Q: The target is the bacterial alginate biosynthesis protein AlgA, with this sequence: MDQNIEHKIYTRPWGTYQTLKISKTCQVKWIEVNPQSKLSLQKHKKRSEHWVIVKGHPLIIVDKMKKKFSENEHVFIPKEGVHRIENDTDQKVIIVEVQIGSYLGEDDIIRLEDVYGRS

The starting minibinder is: GDEEDEDEEEEEEEEEEEEEEEEEEEEEEAEYNKQMAEFLEEAIQALRQFRKSMPKEDRKALDKAIKAFEKIKRAYREAAAKQQ

The two are predicted to dock like this:
Amino acid sequence: MDQNIEHKIYTRPWGTYQTLKISKTCQVKWIEVNPQSKLSLQKHKKRSEHWVIVKGHPLIIVDKMKKKFSENEHVFIPKEGVHRIENDTDQKVIIVEVQIGSYLGEDDIIRLEDVYGRS
Amino acid sequence: GDEEDEDEEEEEEEEEEEEEEEEEEEEEEAEYNKQMAEFLEEAIQALRQFRKSMPKEDRKALDKAIKAFEKIKRAYREAAAKQQ
């Protein structure tokens, strides 16, 4: 049950993220997605999320919705919503993610791609 | 008679209980919307602080995103006000 450290930049194969604020019920992340990269398909049970696109044109999945988004658009991800962000462009994508819920630990993340993608 | 009065009182009590449940649900929705607006205000303040550390060229994009979150917050606040 590791909590993110505010303002620490965490590097992942797909890009980086940084927690700008964390409290018991709210966490704000700055997320940068490299060109030609995607995050895992995932869901979480105890939080919802609001995304706003700061830069770029990501492809976003939320349950049955799959579409390209533009800068300043908003995406709502409900609790249990299956979602992914993908950057199939040559430019970096940046979003702000606001998590709101009763529990914001990283162990609430259920990654579905590994369940489906392993042969 | 007295039996008719008792039946009417039971119907009035059931209607009052249903109205109280509806009022409680509306109050819960209003509190939820109010809380969401408060959490979004916290997020907006964190973004404004982060803005101070950003290169000047990145601030314009962040400012637009902040305005998008302010619109979301305002929508929650307006929904809460309509339910009260």

A: The structures and outcomes discussed here are computed by a structural model, so they are likely but unverified by measurement.

Q: The first design combines A43Q, F50L and Y76F. Binder A43 rests on target V98, binder F50 on target Q18, L20 and W30, and binder Y76 on target H50. Will AlgA be bound less tightly?

A: Yes, far less tightly, by prediction. The variant has no reliable placement on the target, so its contacts cannot be read and no single mutation can be blamed. The starting design stays.

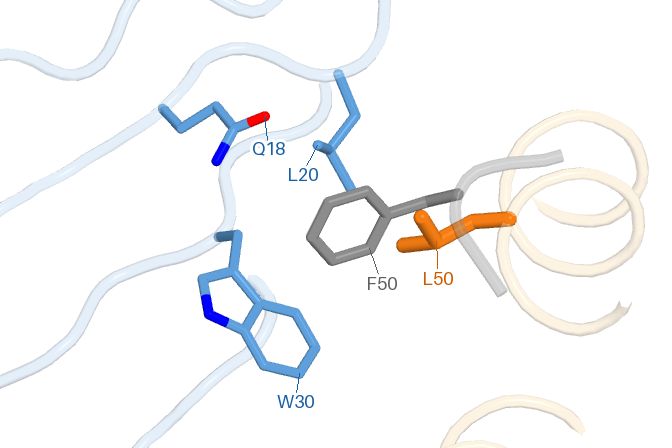
F50L near target Q18, L20 and W30, with the variant laid onto the earlier pose; old side chains are gray, new ones orange and target residues blue. Throughout, dashed lines are the polar contacts of just the one model drawn; some don't hold up in repeat predictions, and the text doesn't count them.

Q: Next come F39Y, E42A and F50Y. Binder F39 lies against target T25 and I100, E42 grazes target K21, S23 and C26, and F50 covers target Q18, L20 and W30. Is this variant going to bind worse?

A: Yes, much worse in the model, so it is dropped. Y39 keeps the same partners, A42 has no lasting contact, and Y50 keeps target L20 and W30 but loses Q18. Added hydroxyls may sit poorly against nonpolar surfaces, though losing the glutamate could also matter.

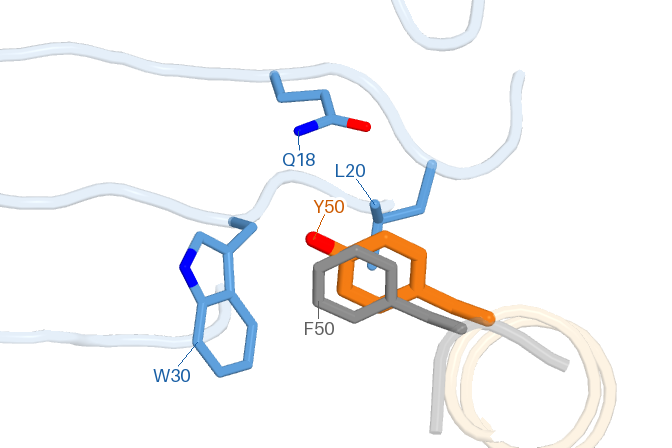
F50Y with target Q18, L20 and W30.

Q: Binder Y76 leans on target H50. How would Y76T alone change engagement?

A: It greatly weakens predicted engagement and is not kept. T76 makes no steady contact, probably because threonine is too short to reach the histidine as the tyrosine ring does.

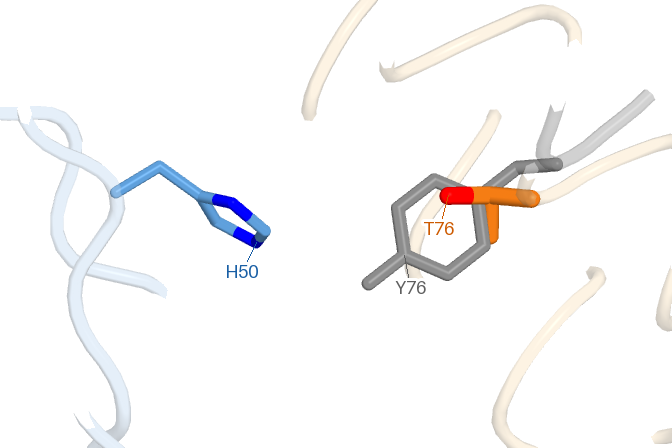
Y76T with target H50.

Q: Binder F39 touches target T25 and I100, A43 touches target V98, and I72 touches target H74. Do F39L, A43S and I72F together help or harm?

A: They harm predicted binding severely and are discarded. The model cannot settle on a pose. A polar serine against valine or a bulkier ring at binder position 72 could be responsible, but this design cannot separate the three mutations.

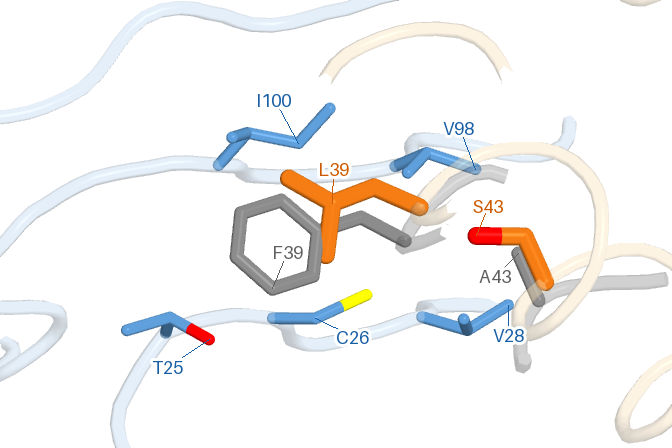
F39L and A43S with target T25, C26, V28, V98 and I100.

Q: Binder L47 sits against target V28 and V96. What happens to binding with L47F?

A: Predicted binding decreases sharply, and no dependable pose remains. The space over these strand valines probably fits leucine but not a larger, rigid ring. The starting design is still the best design so far.

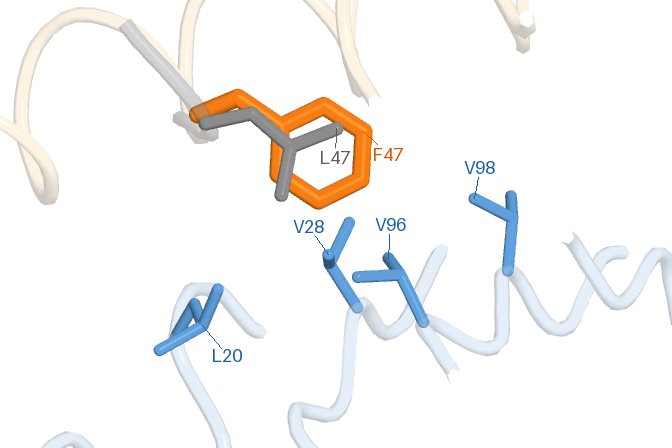
L47F with target L20, V28, V96 and V98.

Q: Binder M36 contacts target H50 and I100. Will the target be bound less tightly after M36I?

A: No, about equally tightly in the prediction, and the mutation is not adopted. I36 keeps target I100 and gives up H50, suggesting that methionine's contact with the histidine contributes little.

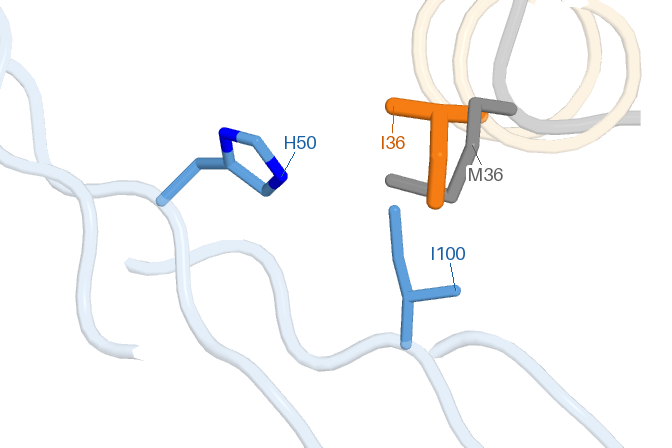
M36I with target H50 and I100.

Q: Now take F50H, L62F and F69L. Binder F50 meets target Q18, L20 and W30, L62 brushes target W30 and V54, and F69 covers target V52, V96 and V98. Is this variant going to bind worse?

A: Yes, it is predicted to be far worse, with no trustworthy pose, and it is set aside. Making one phenylalanine site polar and shrinking another plausibly erodes the hydrophobic contact, although crowding by F62 is also possible.

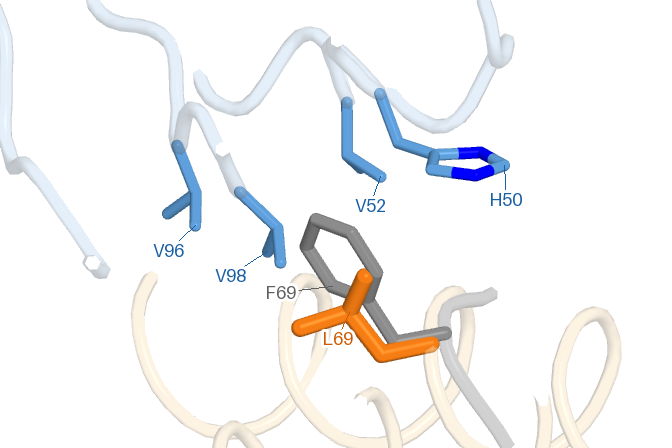
F69L with target H50, V52, V96 and V98.

Q: Binder A61, in the second helix, only just reaches target V54 and N72. How would A61R change engagement?

A: It strengthens predicted engagement, making this the best design so far. R61 forms a salt bridge with target E71, hydrogen-bonds to the backbone of target V54 and lies along target K55. Arginine's reach and positive charge seem to gain more than is lost to repulsion from that lysine.

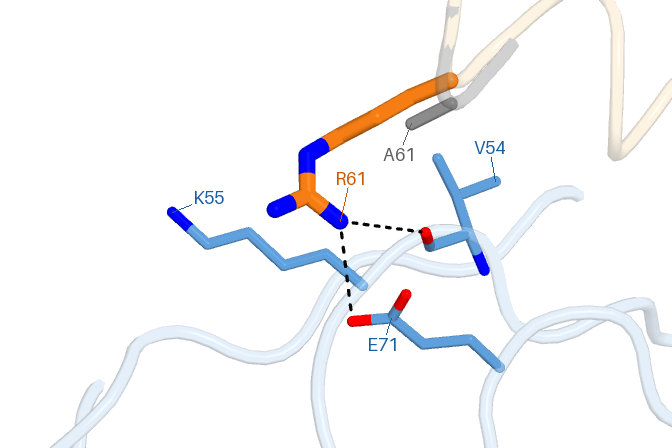
A61R with target V54, K55 and E71.

Q: With R61 in place, binder F50 rests on target L20 and W30. Does F50L alone help or harm?

A: It harms predicted binding badly, so F50 stays. L50 touches the same two residues, so the list of partners does not explain the loss. A broad aromatic face may cover the target's tryptophan better than leucine can.

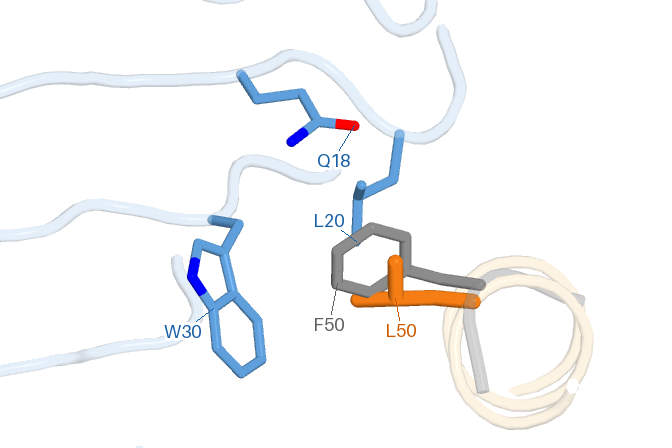
F50L with target Q18, L20 and W30.

Q: Suppose F50I replaces that same ring on target L20 and W30. What happens to binding?

A: It decreases steeply in the model, and F50 again stays. I50 keeps only target L20, and binder R61 loses its salt bridge to target E71. Together with the leucine result, this suggests that hydrophobicity is not enough here without phenylalanine's size and shape.

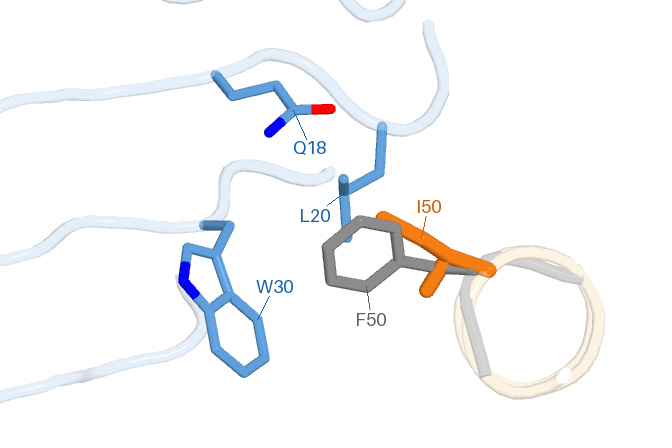
F50I with target Q18, L20 and W30.

Q: Binder M36 touches target H50 and I100, F39 touches target T25 and I100, and Q45 has no regular partner. Will the target be bound less tightly after M36H, F39G and Q45E?

A: No, more tightly by prediction, and all three are carried into the best design so far. H36 keeps both partners and adds a hydrogen bond to target H50. G39 merely skims target C26, V98 and I100, while E45 makes no steady contact. Binder A43 gains target V28 as binder L47 loses it, and binder A46 gains target L20. The hydrogen bond may help, and removing the ring may let the first helix settle differently, but neither effect is isolated.

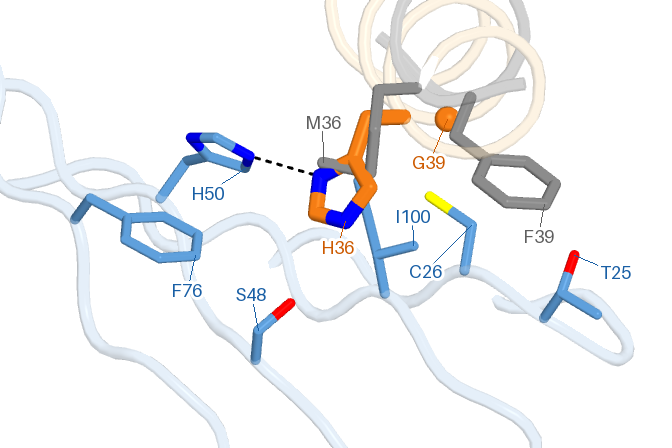
M36H and F39G with target T25, C26, S48, H50, F76 and I100.

Q: Binder Q35 now lies on target I100, L40 lies on target H50 and V98, and K64 grazes target N72. Is the Q35M, L40M and K64R variant going to bind worse?

A: No, about equally in the model, and it is not taken up. Both methionines keep their predecessors' partners, and R64 lightly touches target E71 and N72. Binder L47 and L62 gain target W30, while binder A43 loses target V98. These swaps roughly preserve side-chain size, which may explain the even result.

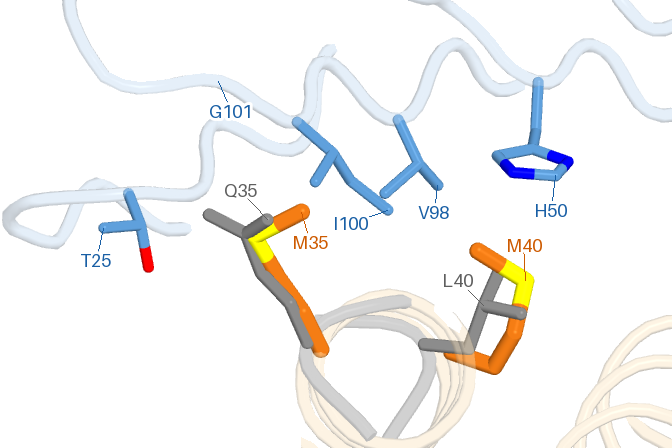
L40M and Q35M with target T25, H50, V98, I100 and G101.

Q: Binder H36 hydrogen-bonds to target H50 and sits against both it and target I100. How would H36P change engagement?

A: It weakens predicted engagement, so H36 stays. P36 loses the hydrogen bond and scarcely reaches target I100. Binder L40, A43 and A46 lose target H50, V28 and L20 respectively, while binder L47, K64 and F69 gain contacts. Since isoleucine earlier gave up target H50 harmlessly, proline's distortion of the helix may matter alongside the lost bond.

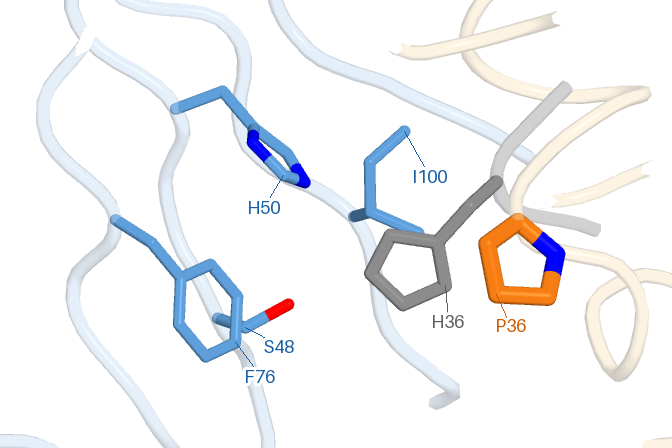
H36P with target S48, H50, F76 and I100.

Q: Binder K64 makes only glancing contact with target N72. Does K64R on its own help or harm?

A: Neither, really, according to the model, and K64 stays. R64 brushes target E71 and N72 without forming a salt bridge, so it seems to be just one peripheral positive charge replacing another.

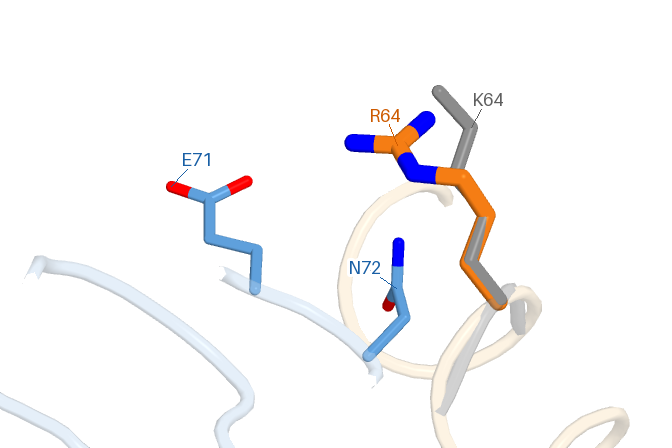
K64R with target E71 and N72.

Q: Binder K34 has no steady partner, Q35 touches target I100, and A68 touches target V52. What happens to binding with K34L, Q35M and A68T?

A: Predicted binding stays about put, and none is kept. L34 stays off the target and M35 keeps target I100. T68 keeps target V52 and hydrogen-bonds to the backbone of target N72, which binder K64 now also rests against. The new bond brings no evident net gain, perhaps because it only replaces bonds to water.

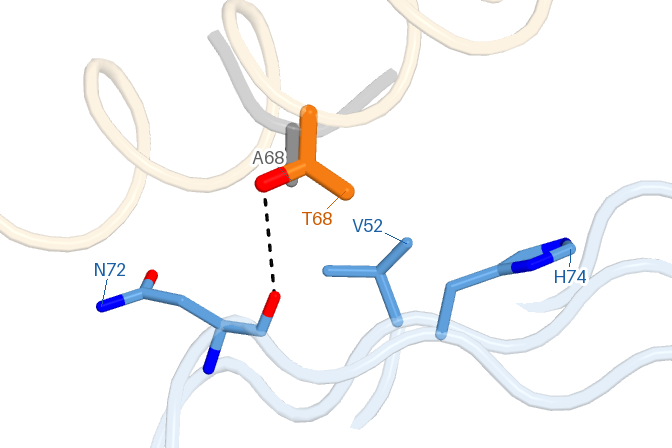
A68T with target V52, N72 and H74.

Q: Binder E10, early in the first helix, has no lasting contact with the target. Will AlgA be bound less tightly after E10A?

A: No, about equally tightly as modelled, and E10 stays. A10 has no steady contact either, as suits a position far from the interface. Binder A46 loses target L20, with no apparent cost.

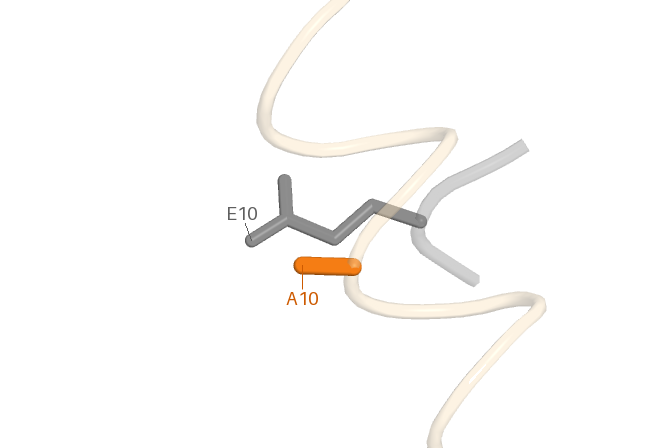
E10A, with the old binder laid onto the new pose and no target residue close enough to draw.

Q: Binder A43 sits against target V28 and V98. Is the A43K variant going to bind worse?

A: Yes, far worse by prediction, with no credible pose, so A43 stays. A long, charged lysine probably finds neither room nor a compensating charge between those valines. The earlier combinations containing A43Q and A43S fit a need for a small, nonpolar residue, though they do not prove it.

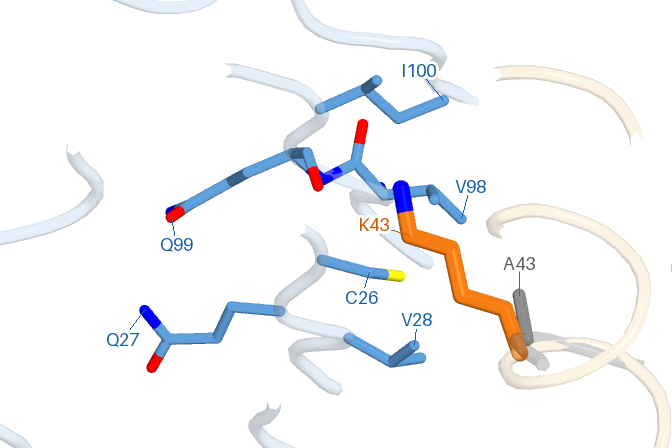
A43K near target C26, Q27, V28, V98, Q99 and I100, with the variant laid onto the earlier pose.

Q: Binder Q35 rests on target I100. How would Q35M alone change engagement?

A: It leaves predicted engagement essentially unchanged and is not adopted. M35 touches the same isoleucine, suggesting that either side chain supplies enough nonpolar surface there.

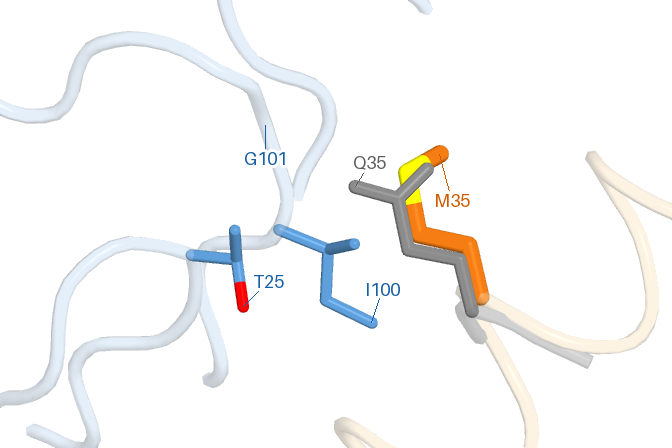
Q35M with target T25, I100 and G101.

Q: Which design comes out best overall?

A: The one carrying M36H, F39G, Q45E and A61R. It has a confidently modelled interface and is predicted to bind far better than the start: GDEEDEDEEEEEEEEEEEEEEEEEEEEEEAEYNKQHAEGLEEAIEALRQFRKSMPKEDRKRLDKAIKAFEKIKRAYREAAAKQQ

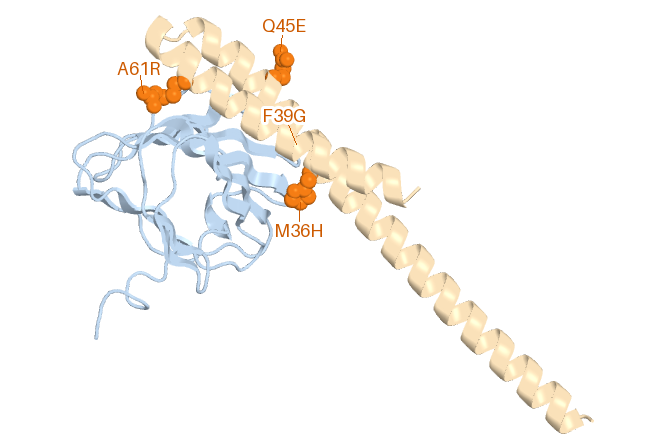
The final complex, with the target pale blue, the binder pale orange and the side chains that differ from the start as orange spheres.

Q: What does this target want from a binder?

A: The predictions favor a close nonpolar fit against its strands. That means a small alanine at binder position 43 over target V28 and V98, leucine at 47 against target V96, and phenylalanine at 50 over target Q18, L20 and W30. Binder Y76 supplies a ring that reaches target H50. Binder F69 covers target V52, V96 and V98, and I72 meets target H74, though neither is tested alone.

Around that core, the predictions favor polar groups with suitable partners. Arginine at binder position 61, pairing with target E71, is the one gain traceable to a single mutation. Histidine at 36 hydrogen-bonds to target H50, but its benefit appears only in company with G39 and E45. Binder E42 also hydrogen-bonds to target S23, while binder positions 10, 35 and 64 tolerate the substitutions tried.

The changes to avoid in the binder, by these predictions, are a long charged residue at 43, a bulky ring at 47, an aliphatic replacement at 50, a short side chain at 76 and proline at 36.